# Fitting an antibody Fv to a hydrophobic patch with a charged rim

This site on the asymmetrical bis(5'-nucleosyl)-tetraphosphatase of the Parcubacteria group posed a mixed chemical problem. Aromatic and aliphatic side chains lay among charged residues and exposed backbone, so a binder had to cover nonpolar surface without leaving polar groups buried and unpaired.

Target sequence: MKVKSCGIIPVLKQNNKIKFLLIQHQAGHWAFPKGGVEQGETEAETAKRELREETGIKDFKTLNDIYFTEKYSFEKDGKKYDKMVRYFLAWVRNSEVKLLKSELQNYRWLEYAEAIKLITYEDAKNILRQVNKYLIQ

Starting Fv: VH: EVQLVQSGAEVKKPGASVKVSCKASGYTFTLSTIHWVRQAPGQGLEWIGYIQAQSGATTYRRKFQGRVTMTADTSTSTVYMELSSLRSEDTAVYYCARDNRLTLKYKYWGQGTLVTVSS VL: DVQVTQSPSSLSASVGDRVTITCRSSQSVSNDPLDNTASWYLHKPGKAPQLLIYEISTRASGVPDRFSGSGSGTDFTLTISSLQPEDFATYYCQQSSLTSSTFGQGTKVEIK

All structures and binding effects described here were computed rather than measured. The prefixes H: and L: mark the antibody's heavy and light chains, and target residues have no prefix. Numbering is sequential along each chain.

In the starting model, the heavy chain met the D65–F68 stretch and Y134, L135 and Q137. The light chain packed around W91 and formed salt bridges with K13 and R93. Each design was made from the best one so far, called the parent.

## 1. H:L31K and H:A57L

Predicted affinity was far lower with H:L31K and H:A57L. In the parent, H:L31 of CDR-H1 lay against F68 and Y134, while H:A57 of CDR-H2 only grazed D65. The variant could not be placed reliably on the target. A charge beside the aromatic rings or extra bulk beside the aspartate may have been responsible.

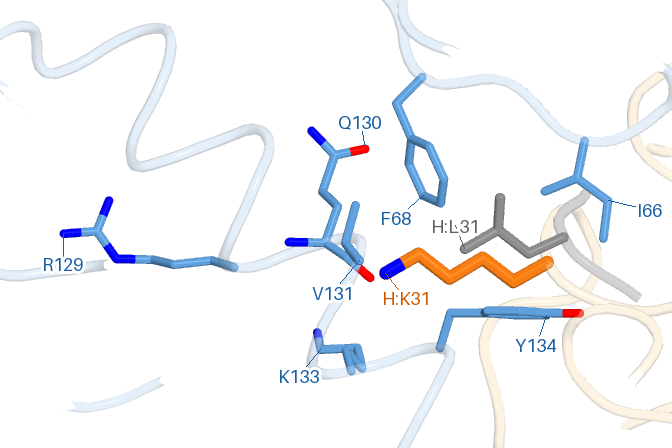
H:L31K overlaid on the parent's pose near F68 and Y134, with the old side chain gray, the new one orange and target residues blue. In every panel, a dashed line is a polar contact in that particular model; the text goes by what most predictions agree on, which may be fewer bonds.

## 2. H:Q54W and H:L102F

The design carrying H:Q54W and H:L102F greatly underperformed in silico. H:Q54 of CDR-H2 had packed against Y67 and hydrogen-bonded to its backbone, and H:L102 of CDR-H3 had rested on W91 and L135. No dependable pose emerged, possibly because one or both rings were too bulky.

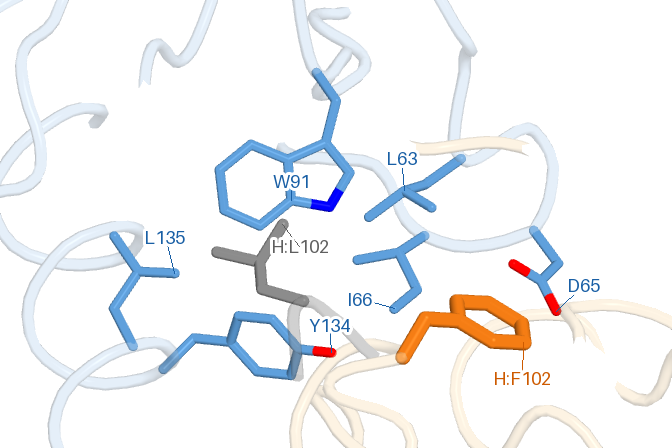
H:L102F overlaid on the parent's pose near L63, W91 and L135.

## 3. H:Q52K and H:Q54M

Computed binding went down sharply with H:Q52K and H:Q54M, both in CDR-H2. H:Q52 had contacted D65 and I66. Lysine could in principle pair with D65, but the modelled complex was too uncertain to show this. Methionine, meanwhile, lacks the amide with which H:Q54 had bonded to the Y67 backbone.

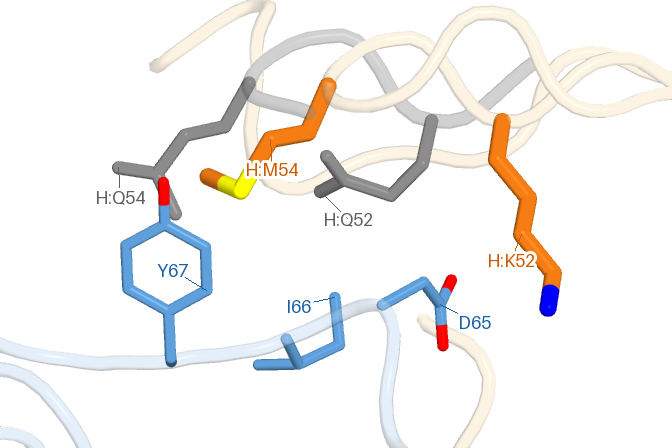
H:Q52K and H:Q54M beside D65, I66 and Y67.

## 4. H:L31N and H:Q54H

Combining H:L31N with H:Q54H greatly reduced predicted binding. Asparagine offered less nonpolar surface for F68 and Y134, and histidine may not have matched glutamine's reach toward Y67. Without a reliable pose, both explanations remained inferences.

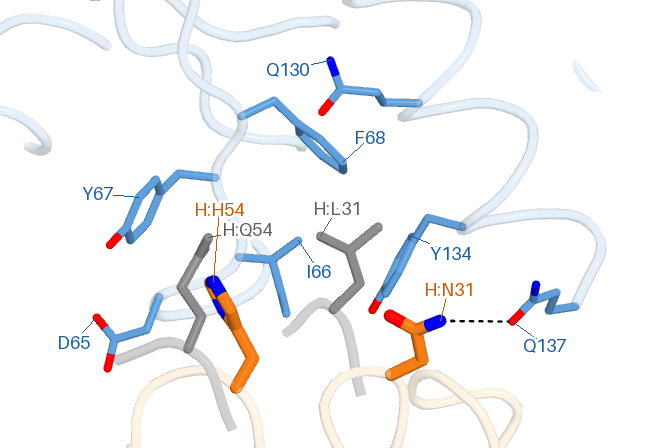
H:L31N and H:Q54H near Y67, F68 and Y134.

## 5. H:L102I and L:L34F

Predicted affinity was higher with H:L102I and L:L34F, and this design became the parent. H:I102 kept the contacts with W91 and L135 and added L63, suggesting that its branching suited this nonpolar cluster. In CDR-L1, L:F34 still covered F60, K61 and W91–R93, but lost leucine's contact with D59 and the backbone hydrogen bond to K61. Elsewhere, H:S55 reached D65, and the L:N31 backbone bonded to K13. Neither mutation was tested alone.

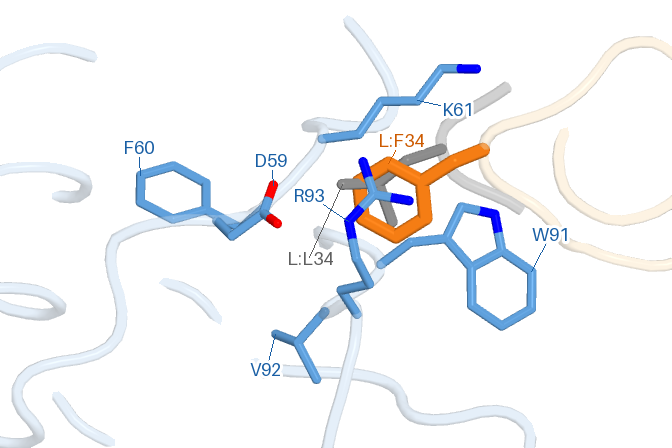
L:L34F among F60, K61, W91 and R93.

## 6. H:R101F and L:F34Y

With H:R101F and L:F34Y, computed binding fell far below that of the new parent. H:R101 of CDR-H3 had lain against I66 and Y134, bonding to the latter through its own backbone, whereas phenylalanine merely brushed W91. L:Y34 gained a hydrogen bond to D59 and restored the backbone bond to K61. The lost arginine contacts may have outweighed these gains.

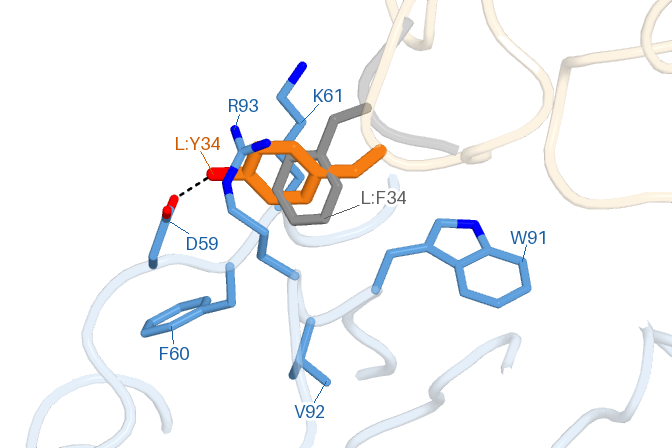
L:F34Y near D59, F60, K61 and W91.

## 7. H:Q54T and L:F34Y

Pairing H:Q54T with L:F34Y gave much lower predicted affinity. In the parent, H:Q54 had bonded to Y67, and L:F34 had sat against F60 and W91. The variant's placement was uncertain. Threonine may have been too short, or the tyrosine hydroxyl poorly accommodated.

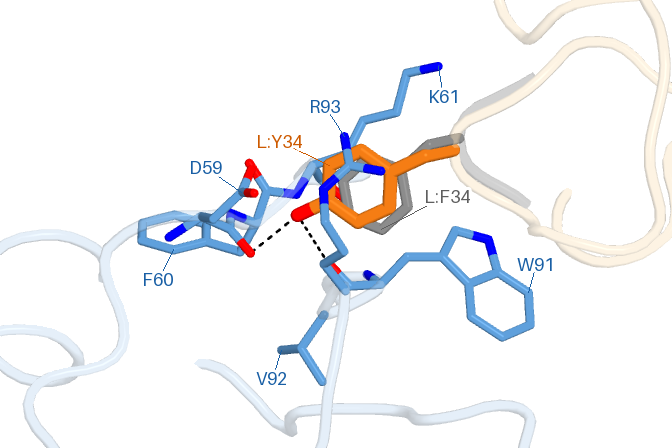
L:F34Y beside F60, W91, V92 and R93.

## 8. H:S55T and L:F34L

The design with H:S55T and the reversion L:F34L outperformed the parent in silico, and both were carried forward. In CDR-H2, serine had simply touched D65. Threonine also hydrogen-bonded to that residue's backbone and packed against Y67, plausibly helped by its extra methyl group. L:L34 recovered its D59 contact and its backbone bond to K61.

The pose shifted as well. H:L31 reached K133, and the backbones of H:T28 and H:L31 bonded to Q137, while H:Q54 let go of Y67 and H:N100 lost its bond to Q137. The gain could not be assigned to any single contact.

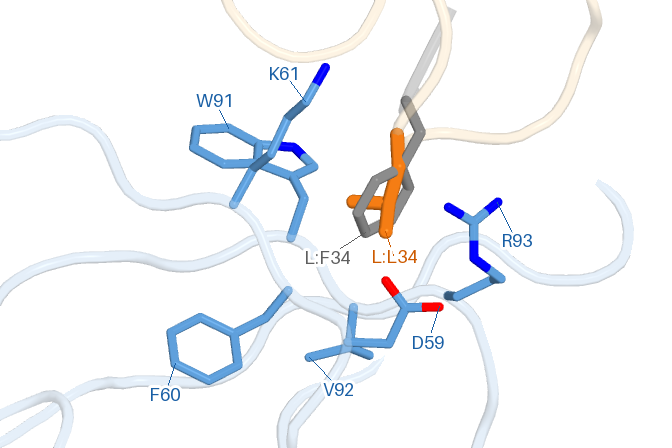
L:F34L among D59, F60, K61 and W91.

## 9. H:T33I and L:D32E

Predicted binding was greatly reduced by H:T33I and L:D32E. H:T33 of CDR-H1 had only skimmed Y134, while L:D32 of CDR-L1 had formed a salt bridge with R93. Neither replacement held a lasting contact, so conserving the negative charge did not conserve the bridge. H:T28 and H:L31 also lost their bonds to Q137, suggesting a disturbed CDR-H1.

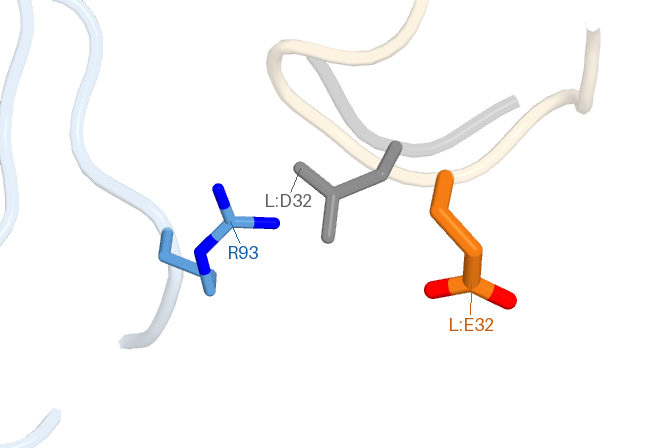
L:D32E beside R93.

## 10. L:D32E and L:T99Y

Together, L:D32E and L:T99Y left predicted binding essentially unchanged, and the parent was retained. Glutamate again missed R93, although L:P33 now engaged that arginine. In CDR-L3, where L:T99 had made no consistent contact, tyrosine lay against K61 and bonded to the T62 backbone. Gains and losses may have cancelled.

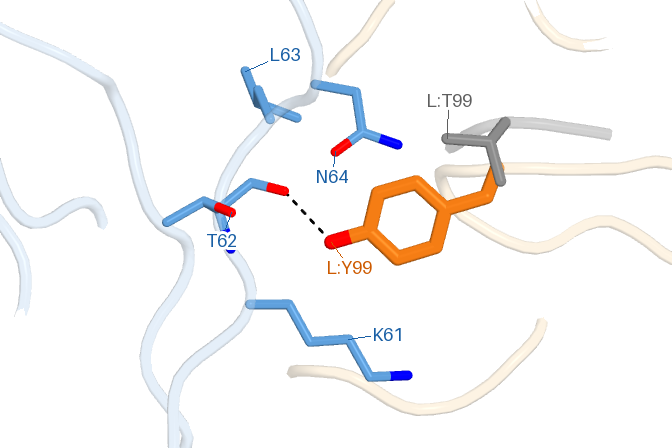
L:T99Y near K61, T62 and L63.

## 11. H:Y50N and L:L34Y

Computed binding went down steeply with H:Y50N and L:L34Y. H:Y50 of CDR-H2 had hydrogen-bonded to D65, across a distance that asparagine probably could not span. Tyrosine also brought a larger, more polar group to the place L:L34 had filled beside F60 and W91. No trustworthy pose was available to check either explanation.

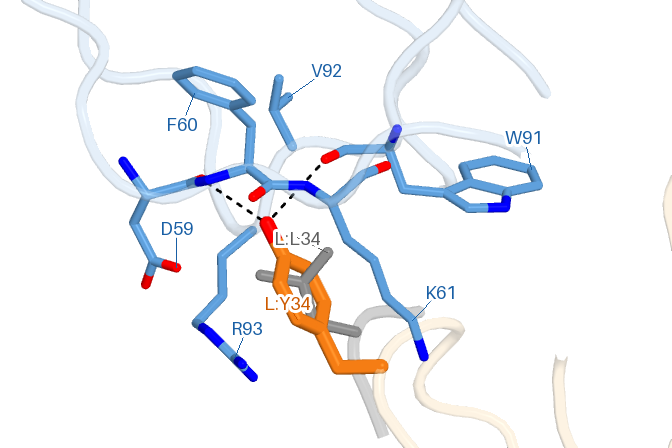
L:L34Y near F60, K61, W91 and V92.

## 12. H:R98N and L:D32E

The H:R98N and L:D32E design underperformed in silico. H:R98 of CDR-H3 had bonded to the Q137 backbone, but asparagine found no stable partner. L:E32 kept the R93 salt bridge this time, though without aspartate's packing. The pose moved, and H:R101 paired with D65 while CDR-H1 lost contacts with K133 and Q137. That exchange may have been unfavorable.

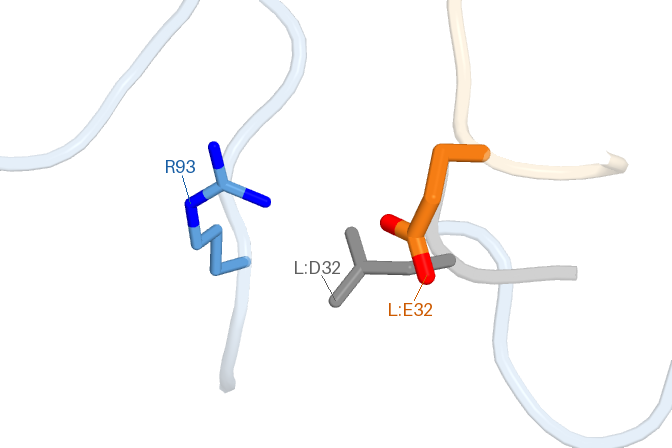
L:D32E and the target's R93.

## 13. H:R98P and L:L98Y

Predicted binding improved with H:R98P and L:L98Y, making this design the parent. In CDR-L3, tyrosine preserved leucine's packing against L63 and W91 and added a hydrogen bond to W91, a plausible fit for a ring with a polar tip. Proline gave up the arginine's bond to Q137, but nearby H:N100 gained bonds to the I136 and Q137 backbones, and H:R101 gained one to Y134. Proline may have shaped CDR-H3 favorably, although the two mutations were not separated.

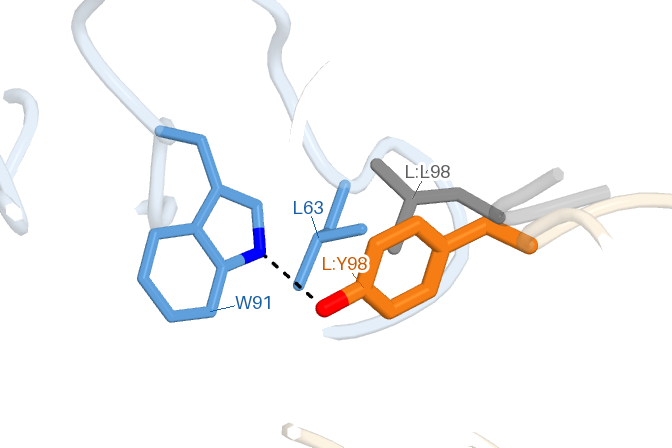
L:L98Y beside L63 and W91.

## 14. H:L31Q and L:Y98L

Predicted affinity was far lower after H:L31Q and the reversion L:Y98L, so neither was kept. H:L31 had packed against K133 and Y134, and L:Y98 had bonded to W91. The variant yielded no reliable complex. Because L:L98 had been compatible with earlier parents, the polar glutamine was a plausible cause, but its effect was not isolated.

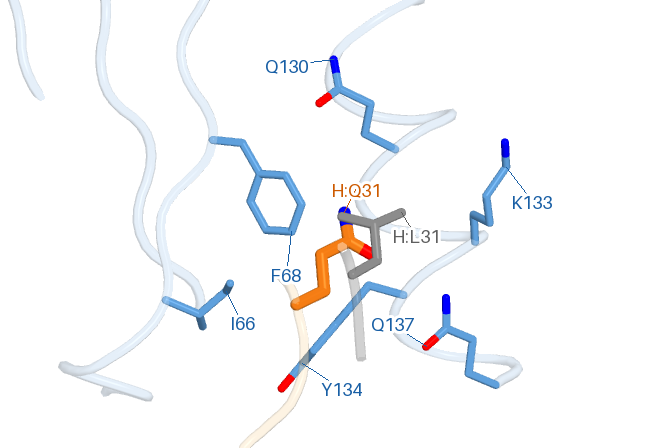
H:L31Q near F68, K133 and Y134.

## The resulting Fv

Design 13 was the best overall, with far higher predicted affinity than the start and a confidently modelled interface. It carried H:S55T, H:R98P, H:L102I and L:L98Y.

Final Fv: VH: EVQLVQSGAEVKKPGASVKVSCKASGYTFTLSTIHWVRQAPGQGLEWIGYIQAQTGATTYRRKFQGRVTMTADTSTSTVYMELSSLRSEDTAVYYCAPDNRITLKYKYWGQGTLVTVSS VL: DVQVTQSPSSLSASVGDRVTITCRSSQSVSNDPLDNTASWYLHKPGKAPQLLIYEISTRASGVPDRFSGSGSGTDFTLTISSLQPEDFATYYCQQSSYTSSTFGQGTKVEIK

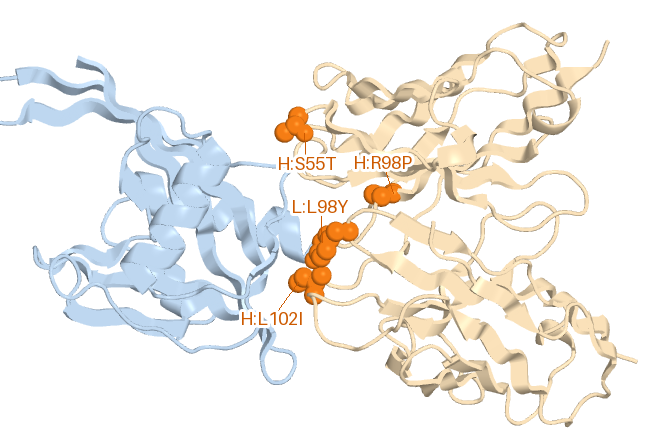
The final complex, with the target pale blue, the binder pale orange and side chains that differ from the start shown as orange spheres.

## What the target wants from a binder

Every design changed two residues, so preferences at single positions remained inferences. The predictions favored nonpolar coverage around W91: leucine at L:34, isoleucine at H:102 and a hydrogen-bonding tyrosine at L:98. Around Y134, they favored leucine at H:31 and arginine at H:101.

At the rim, the favored design matched exposed backbone with neutral polar side chains: H:Q54 at Y67, H:T55 at D65, and H:N100 at I136 and Q137. The acidic L:D32 and L:E55 paired with R93 and K13, respectively, while proline served at H:98 without steady contact.

The predictions disfavored designs with polar or charged residues at H:31, replacements for H:Q54, phenylalanine at H:101 or H:102, or tyrosine at L:34. No design that lengthened L:D32 to glutamate improved predicted binding, suggesting that side-chain reach mattered alongside charge.